User: How does this starting nanobody sit on its target, an HPF/RaiA family ribosome-associated protein from Betaproteobacteria?
Target: MQILFKSRHPDAALMREAVERRVRFALRRLKALVPRADVQLADVNGPRGGLDKRCQIELRTDGAGSVVVSSAAKDWRTALDEALARAARHVLRTMRRATPARRPRRNPPALEA
Nanobody: EVQLQASGGGLVQPGGSLRLSCAASGITDEIGFMSWYRQAPGKQREVVATILAGIPIYYQDSVEGRFTISRDMAKNTVYLQMNSLKPEDTAVYFCNAEVYDDEGVEYWGQGTQVTVSS

Here is the predicted structure of the unmutated complex.
Amino acid sequence: MQILFKSRHPDAALMREAVERRVRFALRRLKALVPRADVQLADVNGPRGGLDKRCQIELRTDGAGSVVVSSAAKDWRTALDEALARAARHVLRTMRRATPARRPRRNPPALEA
Amino acid sequence: EVQLQASGGGLVQPGGSLRLSCAASGITDEIGFMSWYRQAPGKQREVVATILAGIPIYYQDSVEGRFTISRDMAKNTVYLQMNSLKPEDTAVYFCNAEVYDDEGVEYWGQGTQVTVSS
Repeated sequence: MQILFKSRHPDAALMREAVERRVRFALRRLKALVPRADVQLADVNGPRGGLDKRCQIELRTDGAGSVVVSSAAKDWRTALDEALARAARHVLRTMRRATPARRPRRNPPALEA
Repeated sequence: EVQLQASGGGLVQPGGSLRLSCAASGITDEIGFMSWYRQAPGKQREVVATILAGIPIYYQDSVEGRFTISRDMAKNTVYLQMNSLKPEDTAVYFCNAEVYDDEGVEYWGQGTQVTVSS
């Protein structure tokens, strides 16, 4: 999976590794379906007058389709994680419709706990 | 470190409802995924539902449409609303949190028993 991260934030270089790690982790089971993820973070005016973080994610799938989602939150981690969750849900729902007998799997190695 | 406290289990008749809660405490700002698992007697523990941030991303087919996972981000509490309960839903239910790091460290709550029987 190729990850492109863009931000005009002064700390963008410090954030890149953490953003890419979160993207790779959240989308790890979709990498065969999603060769590229474009991630943008920006500051925007919040609904209560303060600055929010907006994260936009575009997931490119095989063929012509792509998924574009956006979320805003007080901090960049929450904005990123919400956008990732929405993007992943859209891809998984599309896969289920195209292959009704196939289900998304979420089998963490939690049984050793 | 993250500590998870699950509650809300009990005995209920078929068709009934229960709401499970799992409160997370400690260093919670790196929590990524939160999930509910269940383990019936003699069976492997299985994932029931998963949420990332406040967005549900997965439901097991057998519970989709009947169960709803949700999360209160301010309280760091995840919920499982269980409607239209069936005897096959009888199990010990566990909450799980997976933190973002290089190893994907996981934390588990203690189980809460759900029993569906007439």

Model: It lies against an arginine-rich helical surface. All structures and binding effects here, however believable, are computed rather than measured. Numbering runs sequentially along each chain, without an antibody scheme.

In CDR1, F33 rests on target F25 and A26. In CDR2, L52, A53, I55 and I57 cover the target stretch from D81 to R86. In CDR3, Y100 lies against target R22 and F25 and hydrogen-bonds to target D81. The nanobody's E30, D61, E64 and E98 form salt bridges with target arginines.

User: What happens with P56Y/Y100D?

Model: Predicted binding is weaker, and no reliable pose emerges. P56 only grazes target R89, so the likelier cause is Y100D, which removes a well-engaged ring and could put a negative charge beside target D81.

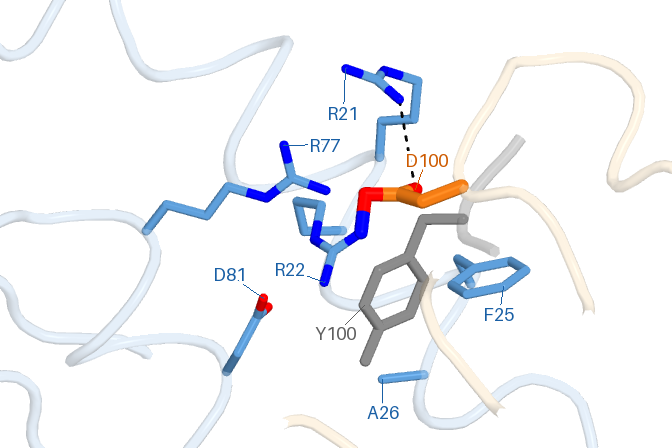
Y100D near target R22, F25 and D81, with the old side chain gray, the new one orange and target residues blue. Each close-up shows one of several predicted models, with close polar atoms joined by dashes; a bond that most other predictions lack is treated as absent in the text.

User: And F33W/L52I?

Model: The calculation disfavors it and cannot place the nanobody with confidence. In the starting design, F33 meets target F25 and A26, while L52 meets target L84 and A85. A larger ring or a differently branched chain may fit poorly, but their effects cannot be separated.

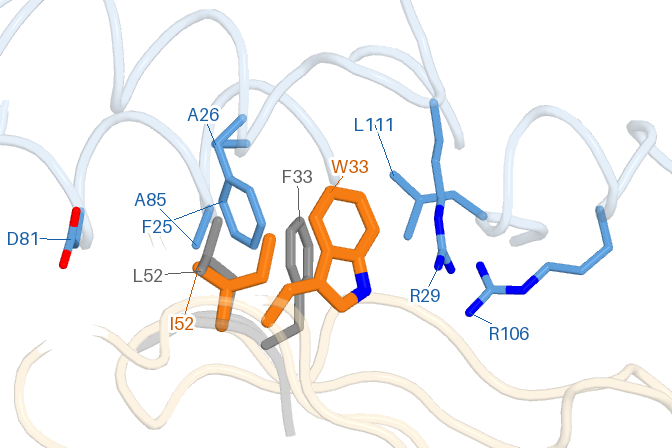
F33W/L52I near target F25, A26 and A85.

User: What about I57K/Y100H?

Model: This variant is predicted to be harmful, again without a dependable pose. Lysine replaces a nonpolar contact with target A85 and brings positive charge toward an already basic surface. Histidine may be too short to reproduce tyrosine's bond to target D81.

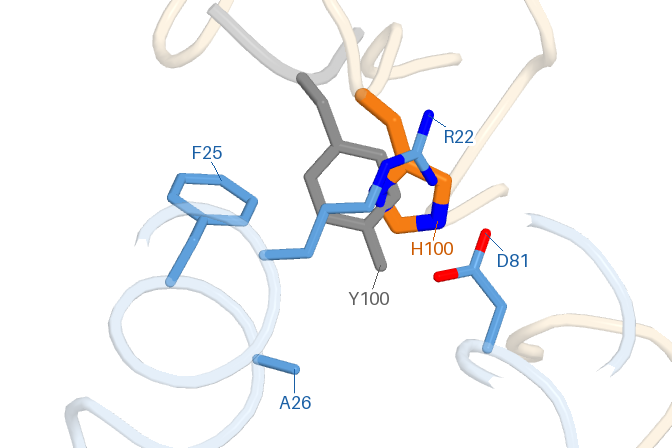
Y100H, overlaid on the earlier pose, near target R22, F25 and D81.

User: How does I57Y/E103D fare?

Model: Predicted binding is stronger, making this the working design. Where I57 touches only target A85, Y57 also reaches target A88 and hydrogen-bonds to the backbone of target A26, linking two helical stretches. The pose shifts, costing L52 its contact with target L84 and A53 its contact with target E82. Position 103 has no steady contact either way, so tyrosine is the probable contributor.

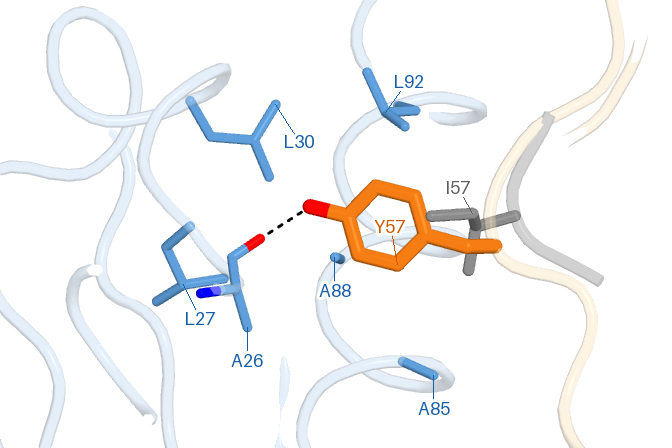
I57Y near target A26, A85 and A88.

User: From there, what does P56S/Y59F do?

Model: It is predicted to be harmless but no improvement, so it is not kept. In a shifted pose, S56 hydrogen-bonds to target R89, which proline only brushes. F59 loses Y59's contact with target R89 and its backbone bond to target R96. The gain and losses may cancel.

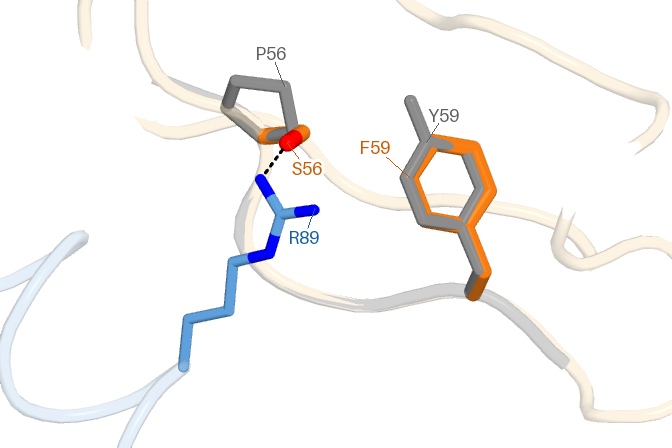
P56S/Y59F near target R89, with the old binder overlaid on the new pose.

User: And Y57F/Y100W?

Model: The calculation strongly disfavors it and finds no trustworthy pose. Both positions stay aromatic but lose their hydroxyls. Since Y57 bonds to the target's A26 backbone, and Y100 now to target R22 and D81, rings alone may not suffice. Tryptophan's bulk could also interfere.

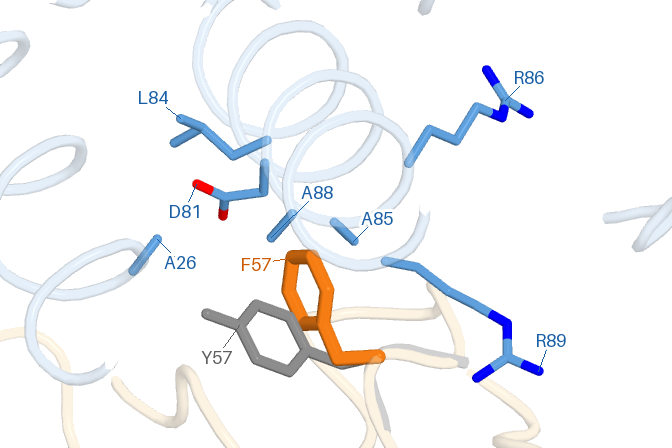
Y57F, overlaid on the earlier pose, near target A26, A85 and A88.

User: What comes of I55F/Y57V?

Model: Predicted binding is much weaker, with the pose unresolved. Valine lacks Y57's reach and cannot make its side-chain bond to target A26. Phenylalanine may also crowd the spot I55 occupies against target E82, A85 and R86.

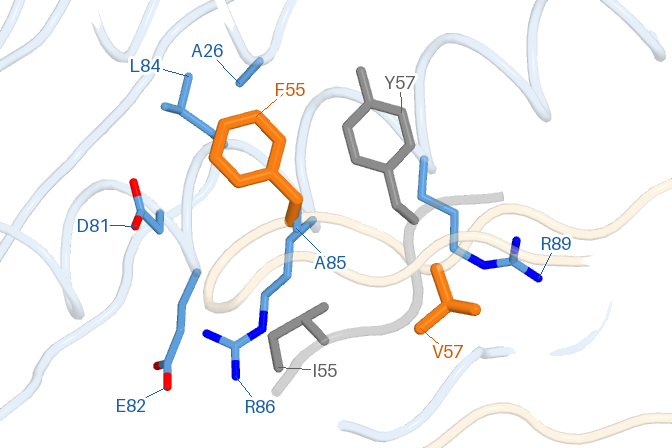
I55F/Y57V, overlaid on the earlier pose, near target A26, E82, A85 and R86.

User: How about I55L/Y59E?

Model: Predicted binding is essentially unchanged, and the working design stays. As the pose shifts, L55 keeps target E82 and R86 but loses A85. E59 trades tyrosine's packing against target R89 for a salt bridge and retains the backbone bond to target R96. That arginine at 89 apparently accepts either a ring or an acid.

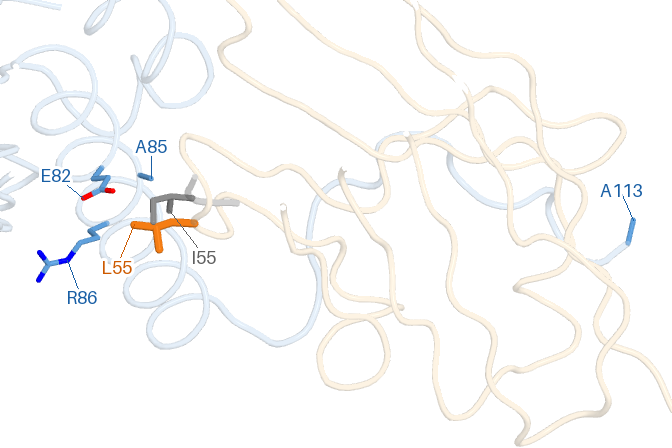
I55L near target E82, A85 and R86.

User: What does L52Y/V99I do?

Model: The calculation strongly favors it, and it becomes the working design. L52 touches target D81 and A85. Y52 keeps both, adds target F25 and A26, and hydrogen-bonds to D81. The pose adjusts, bringing framework R45 against target L111. Position 99 only skims target F25 before and after, so the gain probably comes from a ring spanning both helical stretches with its hydroxyl paired.

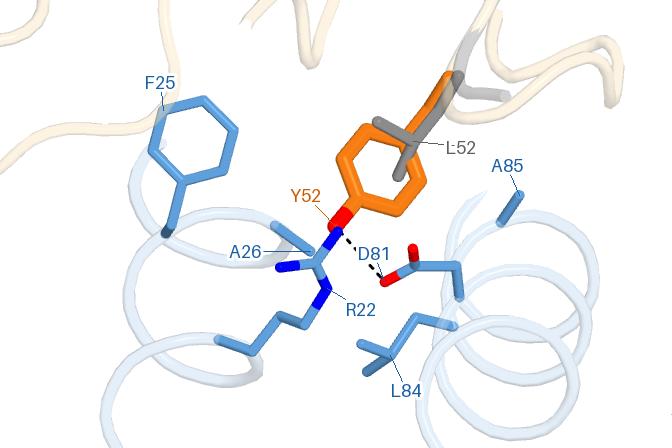
L52Y near target F25, A26, D81 and A85, with the old binder overlaid on the new pose.

User: And T50V/D102G?

Model: This pair is predicted to be helpful and is carried into the working design. Neither position touches the target steadily, before or after, and the contact between nanobody R45 and target L111 disappears. The contacts do not explain the gain.

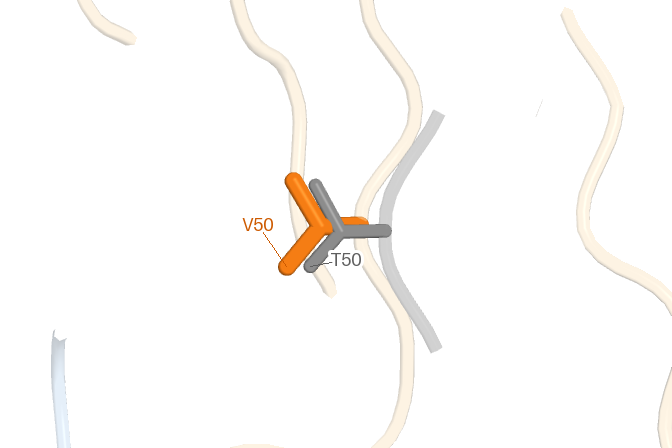
T50V, with no target residue close enough to draw.

User: What happens with Y52F/Y57L?

Model: It is predicted to be very harmful. F52 keeps tyrosine's packing partners but loses the bond to target D81. L57 touches target A85 and R89, giving up the bond to A26 and the contacts with A88 and L92. In the shifted pose, nanobody Y58 leaves target L92, while Y59 and E64 leave target R89. The two hydroxyls may help hold the whole loop in register, although the smaller side chain at 57 could matter too.

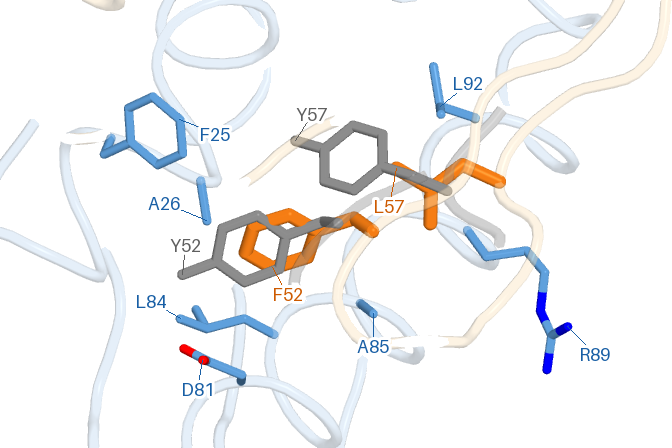
Y52F/Y57L near target F25, A26, D81 and A85.

User: What about Y57H/E98Y?

Model: Predicted binding is far weaker, and no credible pose appears. Histidine may fall short of the target's A26 backbone, which Y57 reaches. Tyrosine at 98 removes the charge behind E98's salt bridges with target R28 and R29 and adds bulk beside target F25. Either substitution could be responsible.

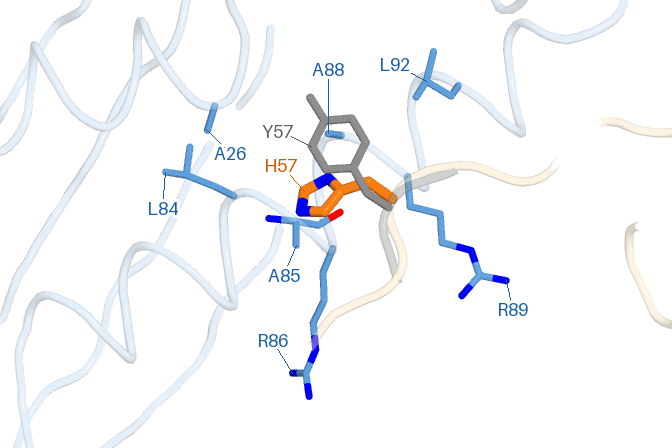
Y57H, overlaid on the earlier pose, near target A26, A85, A88 and L92.

User: How does Y52L/E106D fare?

Model: The calculation disfavors it. L52 retains only target A85, losing F25, A26 and D81. The pose shifts so that nanobody I55 gains target R86, but E98 and D101 lose their salt bridges to target R29 and R21, respectively. Position 106 has no steady contact in either form, which again points to the value of Y52.

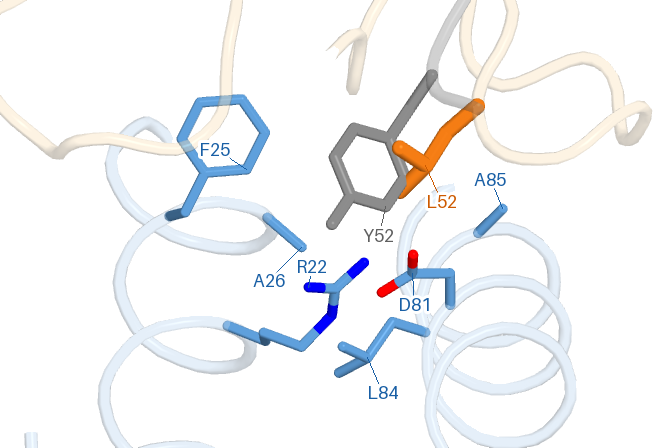
Y52L near target F25, A26, D81 and A85.

User: And Y58E/I99Y?

Model: Predicted binding is weaker. E58 keeps tyrosine's contact with target L92 and adds a salt bridge to target R96, while Y99, like isoleucine, hardly meets target F25. The pose shifts, but these contacts give no clear reason for the decline. An extra salt bridge does not guarantee a better prediction.

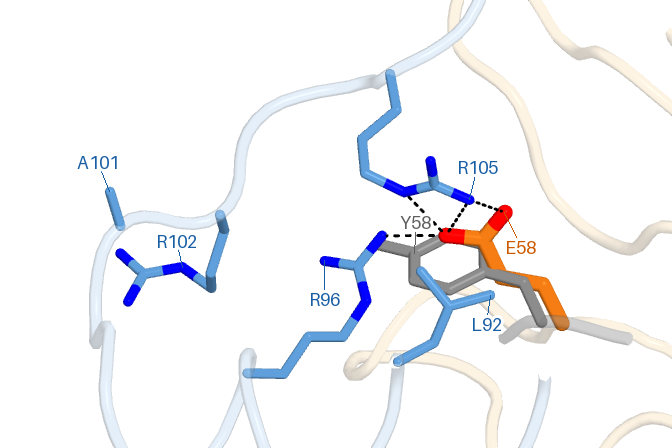
Y58E near target L92 and R96.

User: What does F33L/Y100L do?

Model: It is strongly disfavored by the calculation, and the nanobody adopts a different pose. L33 ends up at target L92 and L100 at target R96. Both original rings lie against target F25, and Y100 also bonds to target R22 and D81, so replacing them together probably removes an anchor for this site.

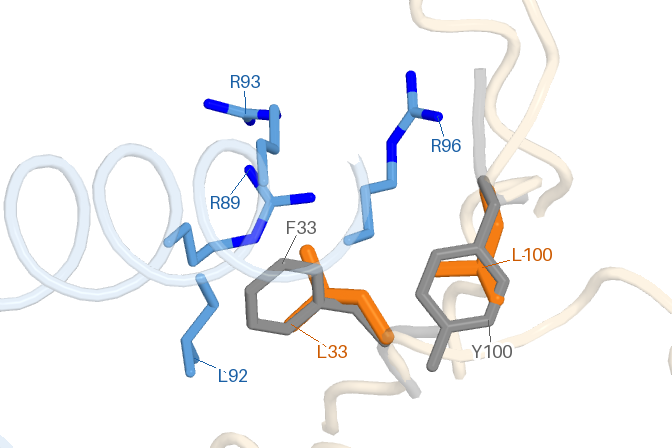
F33L/Y100L near target L92 and R96, with the old binder overlaid on the new pose.

User: How about G32I/A53H?

Model: The pair is predicted to be harmful. I32 presses against target F25, which glycine scarcely touches, and H53 adds a hydrogen bond to alanine's contact with target D81. But the pose shifts, separating nanobody Y52 from target F25 and Y100 from target R22. The added bulk seems to displace more valuable contacts.

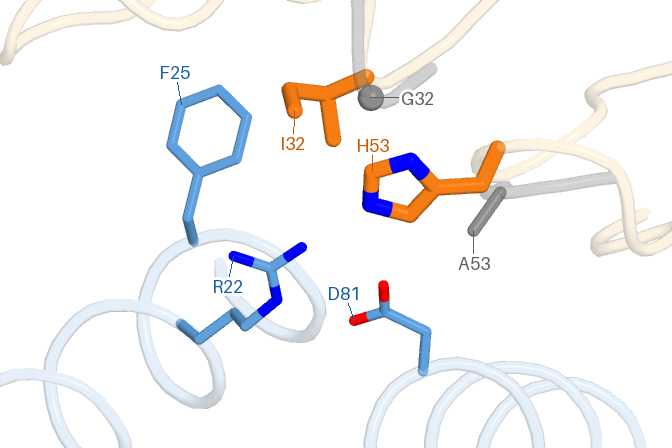
G32I/A53H near target R22, F25 and D81.

User: What comes of Y58F/E98Q?

Model: Predicted binding stays about level, so it is not adopted. F58 keeps target L92 and adds L111, and the shifted pose lets nanobody Y59 form a backbone bond to target R96. Q98 loses the salt bridges to target R28 and R29 and only grazes them and F25. Those bridges are either dispensable or offset by the gains.

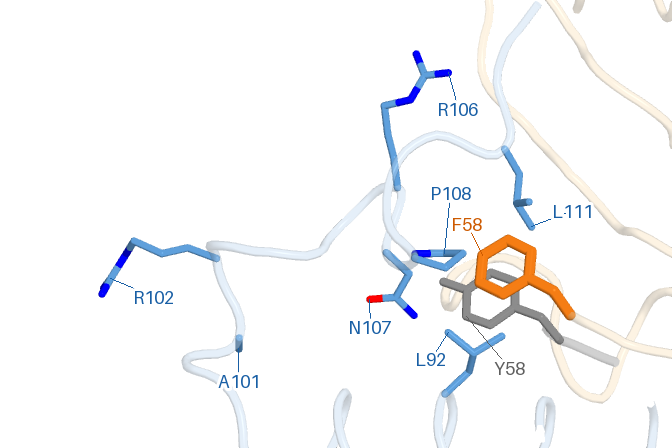
Y58F near target L92 and L111.

User: And P56A/I99V?

Model: It is predicted to be harmless, without displacing the working design. Position 56 stays in faint contact with target A85 and R89, and position 99 with target F25. As the pose shifts, nanobody Y59 gains a backbone bond to target R96, while D101 loses its salt bridge to target R21. Restoring valine at no evident cost suggests that V99I contributes little.

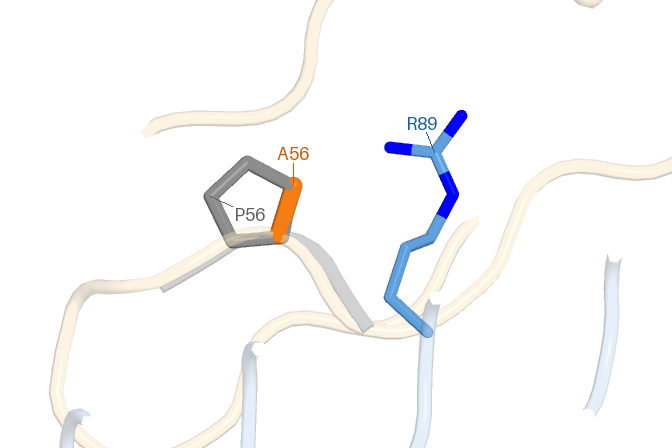
P56A near target R89.

User: Which design comes out best overall?

Model: The one carrying T50V/L52Y/I57Y/V99I/D102G/E103D. Its predicted binding is much stronger than the starting design's, and its interface is modelled with confidence.
Final sequence: EVQLQASGGGLVQPGGSLRLSCAASGITDEIGFMSWYRQAPGKQREVVAVIYAGIPYYYQDSVEGRFTISRDMAKNTVYLQMNSLKPEDTAVYFCNAEIYDGDGVEYWGQGTQVTVSS

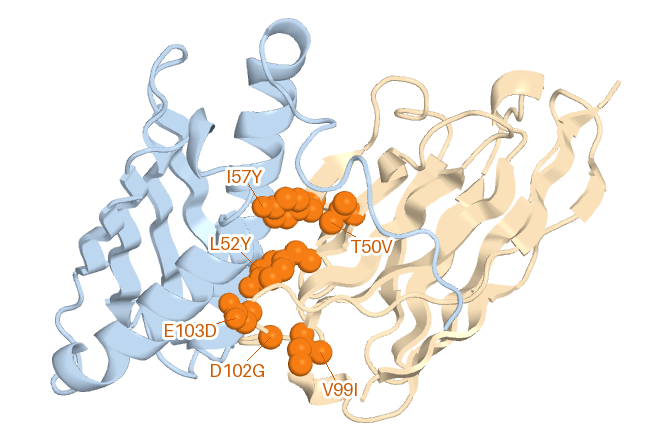
The final complex, with the target pale blue, the binder pale orange and side chains that differ from the start as orange spheres.

User: So what does this target want from a binder?

Model: The predictions favor aromatic side chains over the patch formed by target F25, A26, A85 and A88, with hydroxyls placed to meet polar partners. Nanobody Y52 bonds to target D81, Y57 to the target's A26 backbone, and Y100 to target R22 and D81, while F33 adds a ring against target F25. Because substitutions come in pairs, each residue's share remains an inference.

Around that core, the predictions favor small residues at nanobody positions 32 and 53, an aliphatic chain at 55, and a ring at 58 against target L92. The acidic E64, E98 and D101 complement the target's arginines, though individual salt bridges appear negotiable, and positions 56 and 59 tolerate some variety. The modelled outcomes argue against replacing F33 or the three core tyrosines, even with similar rings, and against adding bulk that pushes those tyrosines off their partners.